# Nanobody swaps against a nuclear transport factor 2 family protein

The target was a nuclear transport factor 2 family protein from Cellvibrionaceae.

Target sequence: MTPQALVELVTSFYHLFESGNAEAAADLLSEDIEWHNPMPEQIPFGGEYRGRAAVIAYWTELMAALEMGPMEVDQMVAQDDTVVVVGRESSTARSTGKEYQIHWVHLYKITDGKIVYVREYNHTAAMLQAFV

Starting nanobody: QVQLQESGGGLVQAGGSLRLSCAAAGRSISDYLMGWFRQAPGKEREFVGTMFASRPKTYYADSVKGRFIISRDNAKNTVYLQMNSLKPEDTAVYYCAAIDLLEVRGFKFDYWGQGTQVTVSS

Predicted structure:
Amino acid sequence: MTPQALVELVTSFYHLFESGNAEAAADLLSEDIEWHNPMPEQIPFGGEYRGRAAVIAYWTELMAALEMGPMEVDQMVAQDDTVVVVGRESSTARSTGKEYQIHWVHLYKITDGKIVYVREYNHTAAMLQAFV
Amino acid sequence: QVQLQESGGGLVQAGGSLRLSCAAAGRSISDYLMGWFRQAPGKEREFVGTMFASRPKTYYADSVKGRFIISRDNAKNTVYLQMNSLKPEDTAVYYCAAIDLLEVRGFKFDYWGQGTQVTVSS
Repeated sequence: MTPQALVELVTSFYHLFESGNAEAAADLLSEDIEWHNPMPEQIPFGGEYRGRAAVIAYWTELMAALEMGPMEVDQMVAQDDTVVVVGRESSTARSTGKEYQIHWVHLYKITDGKIVYVREYNHTAAMLQAFV
Repeated sequence: QVQLQESGGGLVQAGGSLRLSCAAAGRSISDYLMGWFRQAPGKEREFVGTMFASRPKTYYADSVKGRFIISRDNAKNTVYLQMNSLKPEDTAVYYCAAIDLLEVRGFKFDYWGQGTQVTVSS
């Protein structure tokens, strides 16, 4: 895939997810998707997920825990099978009503027009303060 | 910058069909993730569907799957929404929208047309 096609796939994925179109967003994932979002135990979501059903369940946990603000993109880099997105968000922990603001990095691997691997890199210390 | 203009709306009987057009000016639609949205009176704007520029891939809202078809003509720099088996609940202002794939700033659509009214009578 060209770099622009990779950017389009990832951009469409985020849009479908953010707009609540979870089934459509999941169609862009491979059946064997690996999804990683390491989190400290005080945060009620995150960890490692394998397969579409597990990822959808993770998204459900995420939405239950957070009132998510819109994501802003600082940079996208696409090369070979990889897309790296550098972005920002402000979100509120529903359990406490506390807000956090972070910069994040998401790494995507793409094979045969499907996302096969995702790893989130979050500023977990900043997020943690909203959950305690 | 892209400018979007919808056309083709109107009054149609339930069960009928309409085809909407979204003409783009300024830049090629091949550089944008294109989408269709609609807004019924007193309701929030809702997703209708998206179409990839890079490959023949489309996604639709459940309420329109099997009835609506998004297509494109790159030579005319135009995206279409073919609406079949129309129902009164499809009555809305329909909007064409785009995300700039050369400079992604976020994942909400940034560029919007003025909208075209579709009214489906029972």

Every structure and outcome here reflects a computed prediction of the interface, with nothing measured at the bench.

## CDR2 and the target's helices

The first design combined K57N+Y59F+I99T, and its predicted affinity was lower than that of the starting nanobody. In CDR2, N57 gave up the salt bridge to target D27. F59, lacking the tyrosine hydroxyl, lost the hydrogen bond to D27 and kept only target L28 among its old neighbours. In CDR3, T99 traded contact with target T11 for a hydrogen bond to target H15. No single swap could be blamed, and the start remained the current lead.

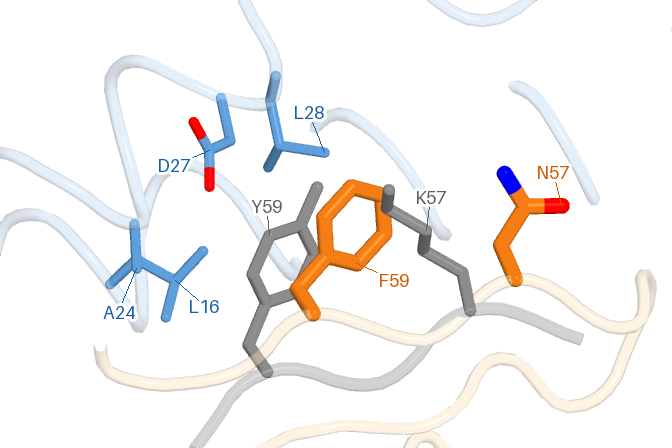
Y59F and K57N beside target L16, A24, D27 and L28, with old side chains in gray, new ones in orange and target residues in blue. These views use one predicted model apiece and draw its polar contacts as dashes; the description keeps to bonds found in a majority of the models.

A53K was predicted to be strongly deleterious. The backbone of binder A53 had hydrogen-bonded to target E8, but with lysine there the nanobody could not be placed reliably. A long, charged side chain may not fit where the loop runs so close to the helix.

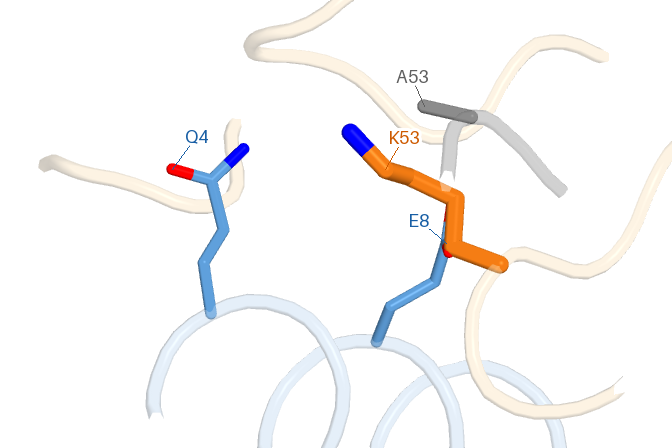
A53K near target Q4 and E8, with the variant overlaid on the earlier design's pose.

With Y59S, predicted affinity was much lower. The tyrosine had lain across target L16, A24, D27 and L28 while hydrogen-bonding to D27, whereas the serine design had no dependable binding mode. Serine retains a hydroxyl, but it was probably too short and polar to cover this largely hydrophobic patch.

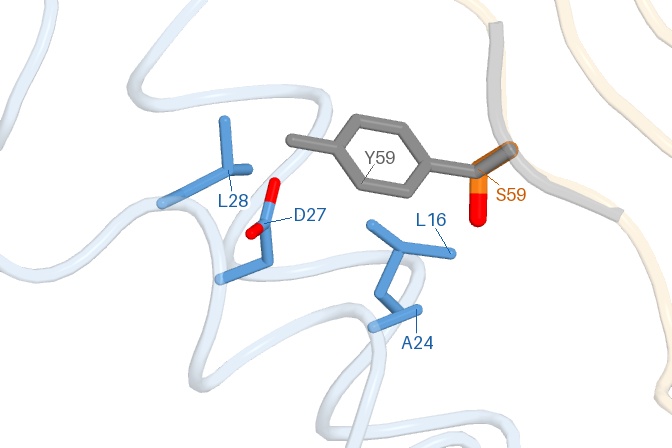
Y59S superimposed on the earlier design's pose, with target L16, A24, D27 and L28.

The predicted effect of K57I was negative. The salt bridge to target D27 disappeared, and isoleucine found no lasting partner. In the binder's framework, F37 also came away from target H15, and F47 from target L16. Lysine seemed the better match for this acidic spot, although the framework losses may have contributed.

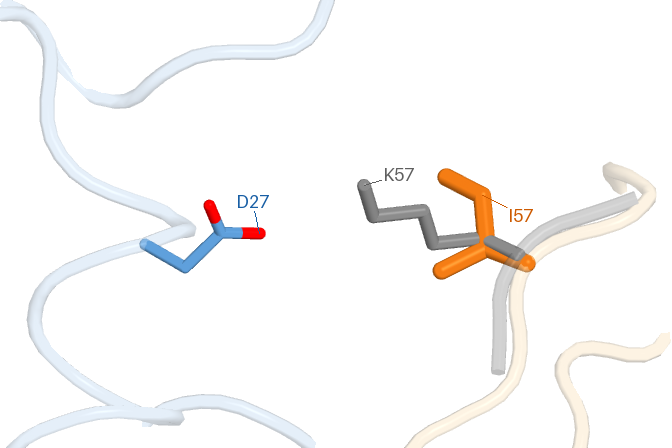
K57I alongside target D27.

R55Y was predicted to be beneficial. Arginine had rested against target G113 and hydrogen-bonded to its backbone, while tyrosine leaned on target M1 instead. Aromatic rings pair well with methionine, which may have outweighed both the lost bond and a new approach of binder K57 to the like-charged target K114. This design became the current lead.

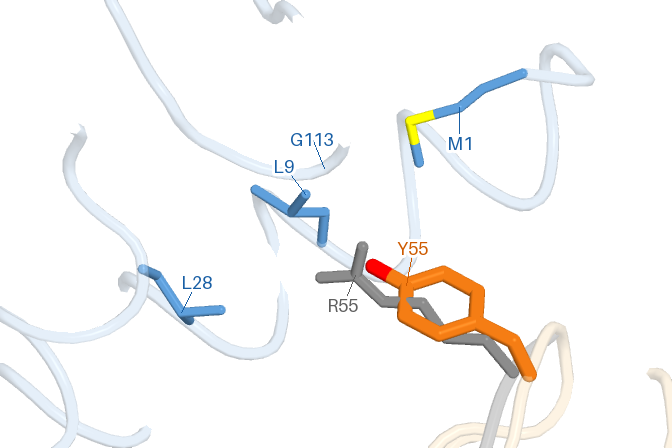
R55Y among target M1, L9, L28 and G113.

## CDR3 and the first helix

On that background, L102E was predicted to be neutral. Leucine and glutamate each only grazed target Q4. Introducing a charge would usually be costly at a buried site, so this CDR3 position probably faced mostly solvent. The current lead did not change.

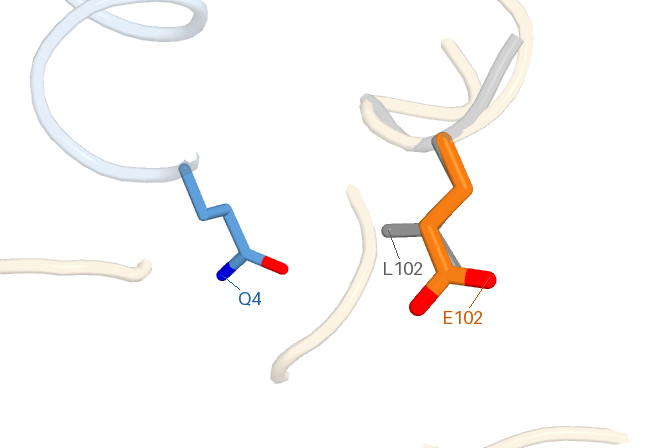
L102E next to target Q4.

For F107L, the predicted effect was strongly negative. Phenylalanine had bridged target T11 and Y14 on the first helix and target M71 and V73 beside it, with its backbone hydrogen-bonded to target H15. Leucine reached only target V73 and M76, and the nanobody shifted. Binder L33 and F47 changed partners, and binder S30 lost its backbone bond to target Q4. The broad ring appeared to anchor CDR3 in a way that leucine could not.

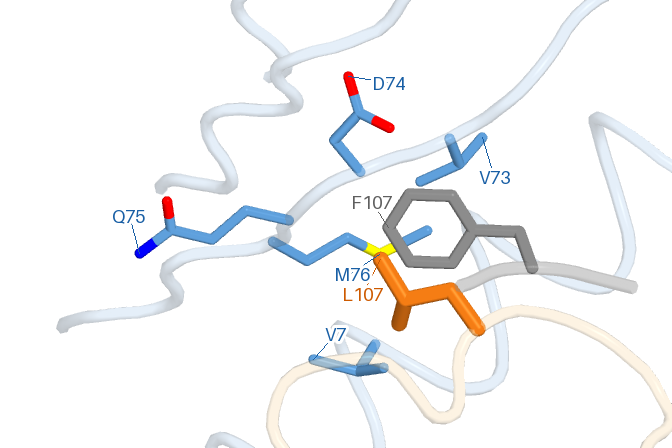
F107L with target V7, V73, D74, Q75 and M76, the old binder overlaid on the new pose.

F52D was predicted to be damaging. This CDR2 ring had covered target E8, L9, S12 and L28. Aspartate gained a hydrogen bond to S12, but left both leucines and put a negative charge beside E8. Binder Y59 also lost its hold on target A24 and D27. The new bond probably could not repay the charge repulsion and lost nonpolar contact.

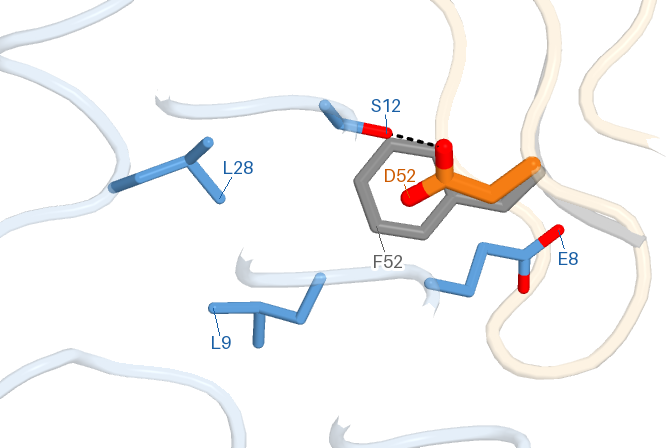
F52D against target E8, L9, S12 and L28.

Predicted affinity was lower with V104I. Valine had touched target M76, and isoleucine kept that contact while adding target T11 and V73. The contacts did not explain the result, a reminder that touching more of the target need not mean fitting it better.

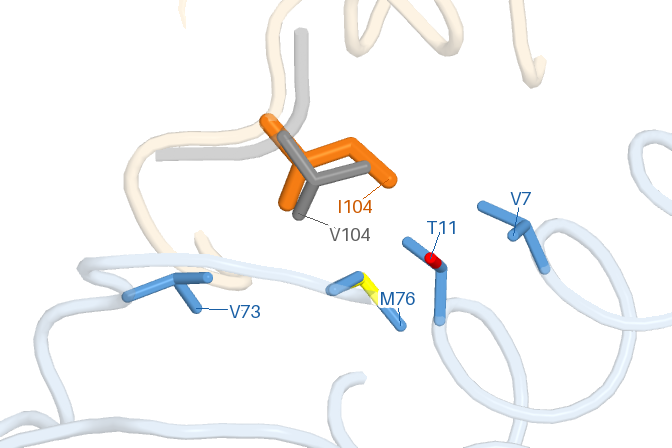
V104I amid target V7, T11, V73 and M76.

## CDR1, CDR2 and the interface rim

Y32F+L102E+G106S was predicted to be advantageous, and all three swaps entered the current lead. Before and after, binder position 32 only skimmed target E8, position 102 target Q4, and position 106 target M71 and V73, so the contacts offered no explanation. Replacing glycine might have stiffened CDR3, but neither G106S nor Y32F was tested alone, and L102E by itself had made no clear difference.

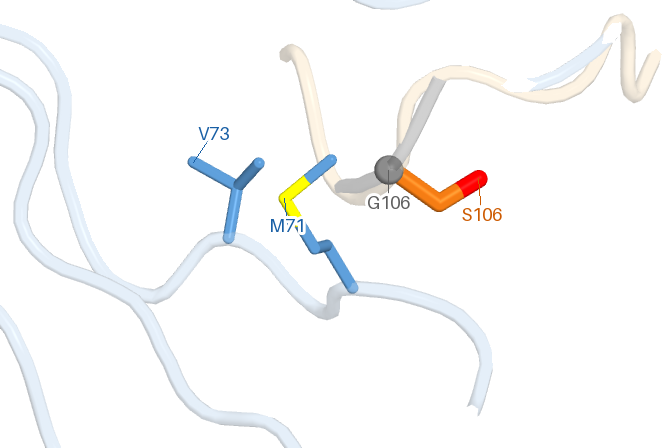
G106S near target M71 and V73.

F32G+L33V+S54T gave a much lower predicted affinity, and no trustworthy placement of the nanobody emerged. In the current lead, L33 sat against target E8 and S12, while S54 touched target A5 and hydrogen-bonded to E8 through both backbone and side chain. Binder F32 hardly reached the target but may have supported CDR1. A looser loop or awkward branching close to the backbone could each have been responsible, and this design could not separate them.

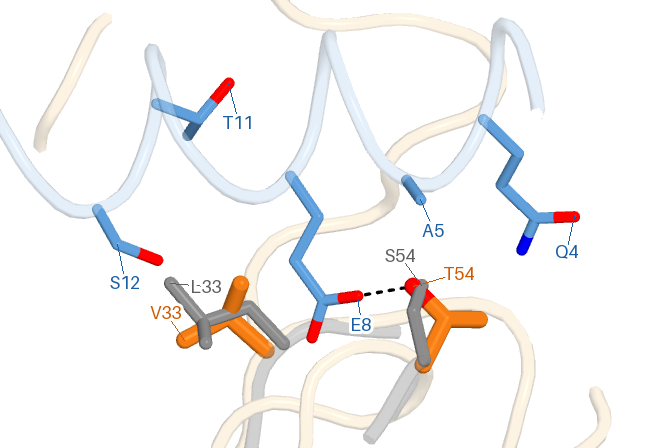
S54T and L33V with target Q4, A5, E8, T11 and S12.

With Y59I, predicted affinity was higher. Isoleucine kept target L16 and L28 while giving up target A24 and D27, hydrogen bond included. Nearby, binder S54 gained a hydrogen bond to target Q4, and binder Y55 reached target A5. Taken with Y59S, this suggested that covering the leucines mattered more than carrying a hydroxyl. Y59I was carried into the current lead.

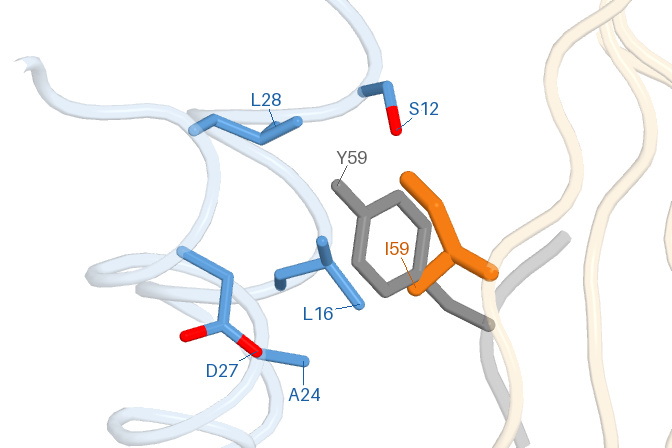
Y59I facing target S12, L16, A24, D27 and L28.

## CDR3 between helix and strand

R105W was predicted to be severely damaging. Arginine had made a backbone-to-backbone hydrogen bond with V73 in a target strand, whereas tryptophan merely rested against that residue. A side chain can disturb a bond it takes no part in, and here the bulky indole may have pulled the loop out of alignment.

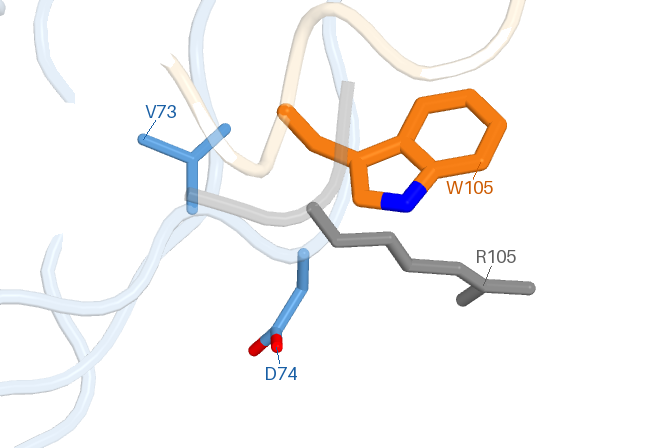
R105W beside target V73 and D74.

The predicted effect of A53G+I99V+F107L was negative. G53 preserved the backbone bond to target E8, and the shorter V99 nearly lost touch with target T11. L107 held on to target Y14, M71 and V73, but lost T11 and all contact with target H15. That fitted the earlier cost of removing the ring, though each swap's share was uncertain.

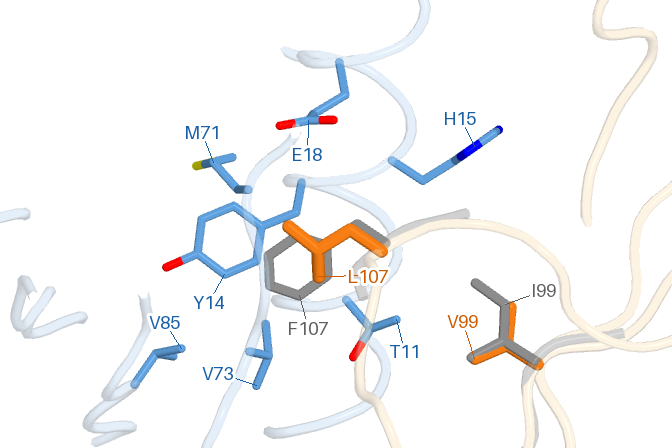
F107L and I99V with target T11, Y14, H15, M71 and V73.

I59V+L101D+F109N was predicted to be highly deleterious. V59 touched target S12 and L16 but no longer reached target L28. Binder L101 had lain against target Q4 and E8, and aspartate added a hydrogen bond to Q4 while bringing its charge close to E8. N109 lost the contact that phenylalanine had made with target H15. The nanobody also shifted, rearranging contacts around target S12. Repulsion and lost hydrophobic cover were both plausible causes, but neither was isolated.

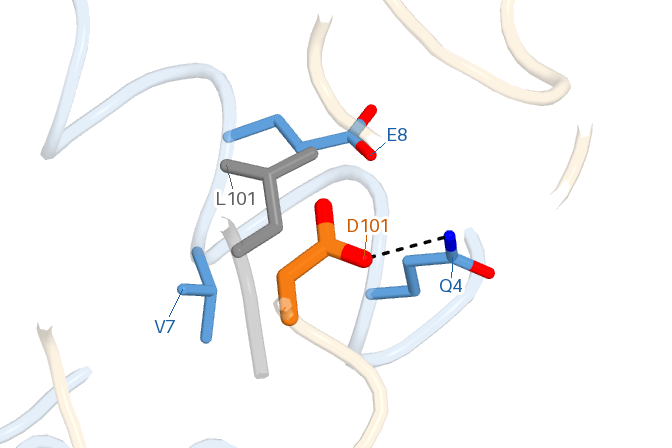
L101D close to target Q4, V7 and E8.

Predicted affinity was far lower for F107M. Methionine retained target T11, Y14 and V73, but lost target M71 and H15, including the backbone bond to the histidine. The backbone pairing of binder R105 with target V73 went too. A flexible hydrophobic chain apparently could not brace the loop as the ring had.

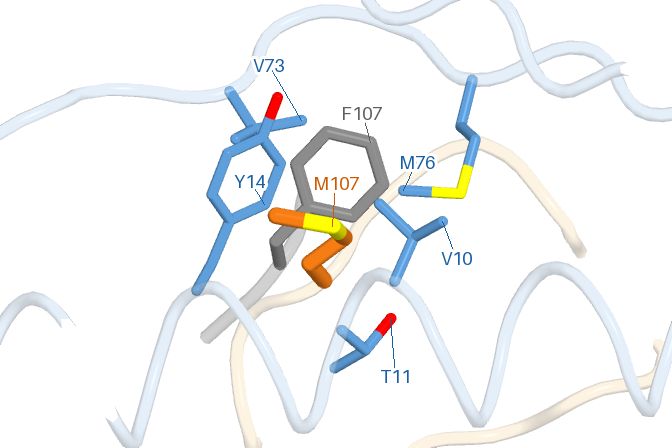
F107M with target V10, T11, Y14, V73 and M76, the old binder superimposed on the new pose.

F107L, made alone on the current lead, was predicted to be strongly damaging. This time leucine kept the backbone bond to target H15 and the contacts with target Y14, M71 and V73. It lost the ring's close fit against T11 and H15, while binder V104 moved from target M76 to T11. Keeping the bond was evidently not enough, which pointed to side-chain shape. The penalty had been milder alongside A53G+I99V, for reasons the contacts did not reveal.

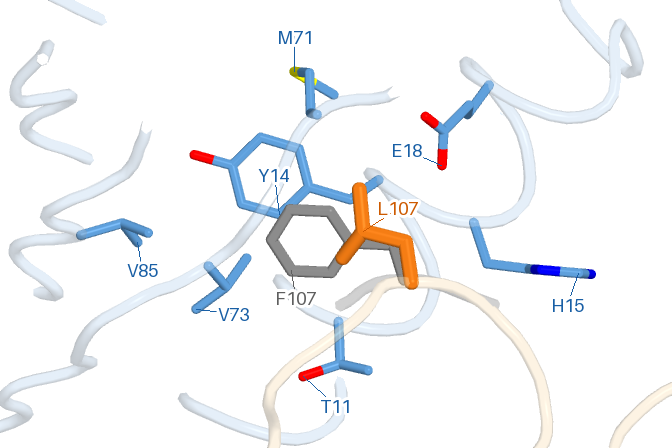
F107L among target T11, Y14, H15, E18, M71, V73 and V85.

F107Q had a large negative predicted effect. Glutamine stayed against target Y14 and V73 and formed hydrogen bonds to target E18 and the backbone of target M71. However, it left target T11 and H15, and binder R105 lost its backbone bond to V73. New polar bonds seemed a poor exchange for an aromatic ring in this mostly nonpolar site.

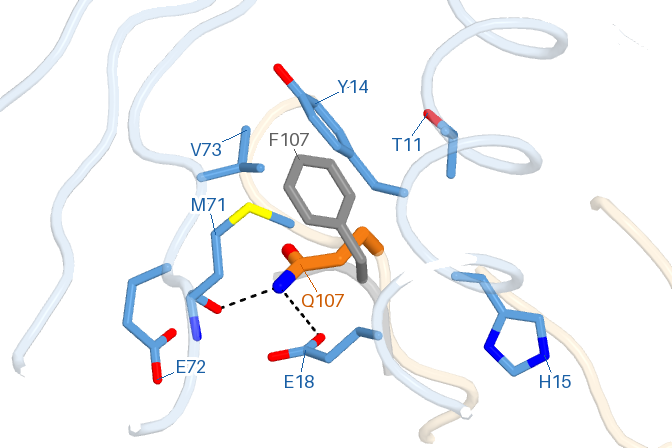
F107Q surrounded by target T11, Y14, H15, E18, M71, E72 and V73.

## The whole interface

The best design overall carried Y32F+R55Y+Y59I+L102E+G106S. Its interface was modelled with confidence, and its predicted affinity was much higher than that of the start.

Final nanobody: QVQLQESGGGLVQAGGSLRLSCAAAGRSISDFLMGWFRQAPGKEREFVGTMFASYPKTIYADSVKGRFIISRDNAKNTVYLQMNSLKPEDTAVYYCAAIDLEEVRSFKFDYWGQGTQVTVSS

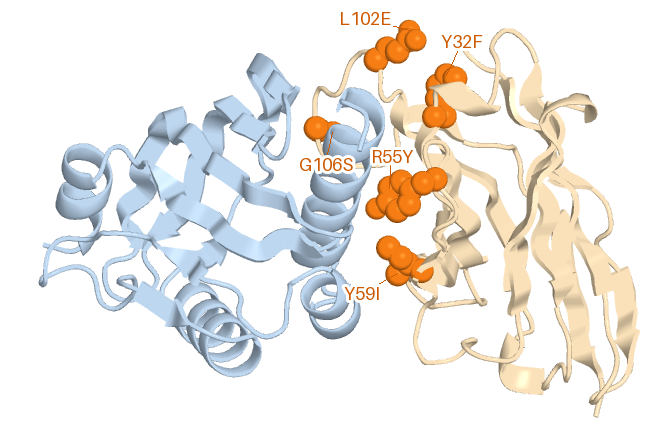
The final complex, with the target in pale blue, the binder in pale orange and side chains that differ from the start as orange spheres.

In CDR3, the predictions favored phenylalanine at binder position 107, spanning target T11, Y14, H15, M71 and V73. Leucine, methionine and glutamine all fell far short. They also favored valine over isoleucine at 104, and arginine over tryptophan at 105, with its backbone paired to target V73.

In CDR2, they favored hydrophobic cover for the helices: F52 over target L9 and S12, Y55 against target M1 and A5, and I59 on target L16 and L28. Small binder residues, A53 and S54, supplied hydrogen bonds to target E8. Lysine was preferred to isoleucine at 57, although its salt bridge was absent from the final model. Binder L33, L101 and F109 added nonpolar contact but were changed only in combinations, and framework F37 and F47 were never varied.

The predictions argued against acidic side chains next to target E8, a long side chain at binder position 53, a small polar one at 59, and trading the rings at 52 or 107 for extra hydrogen bonds.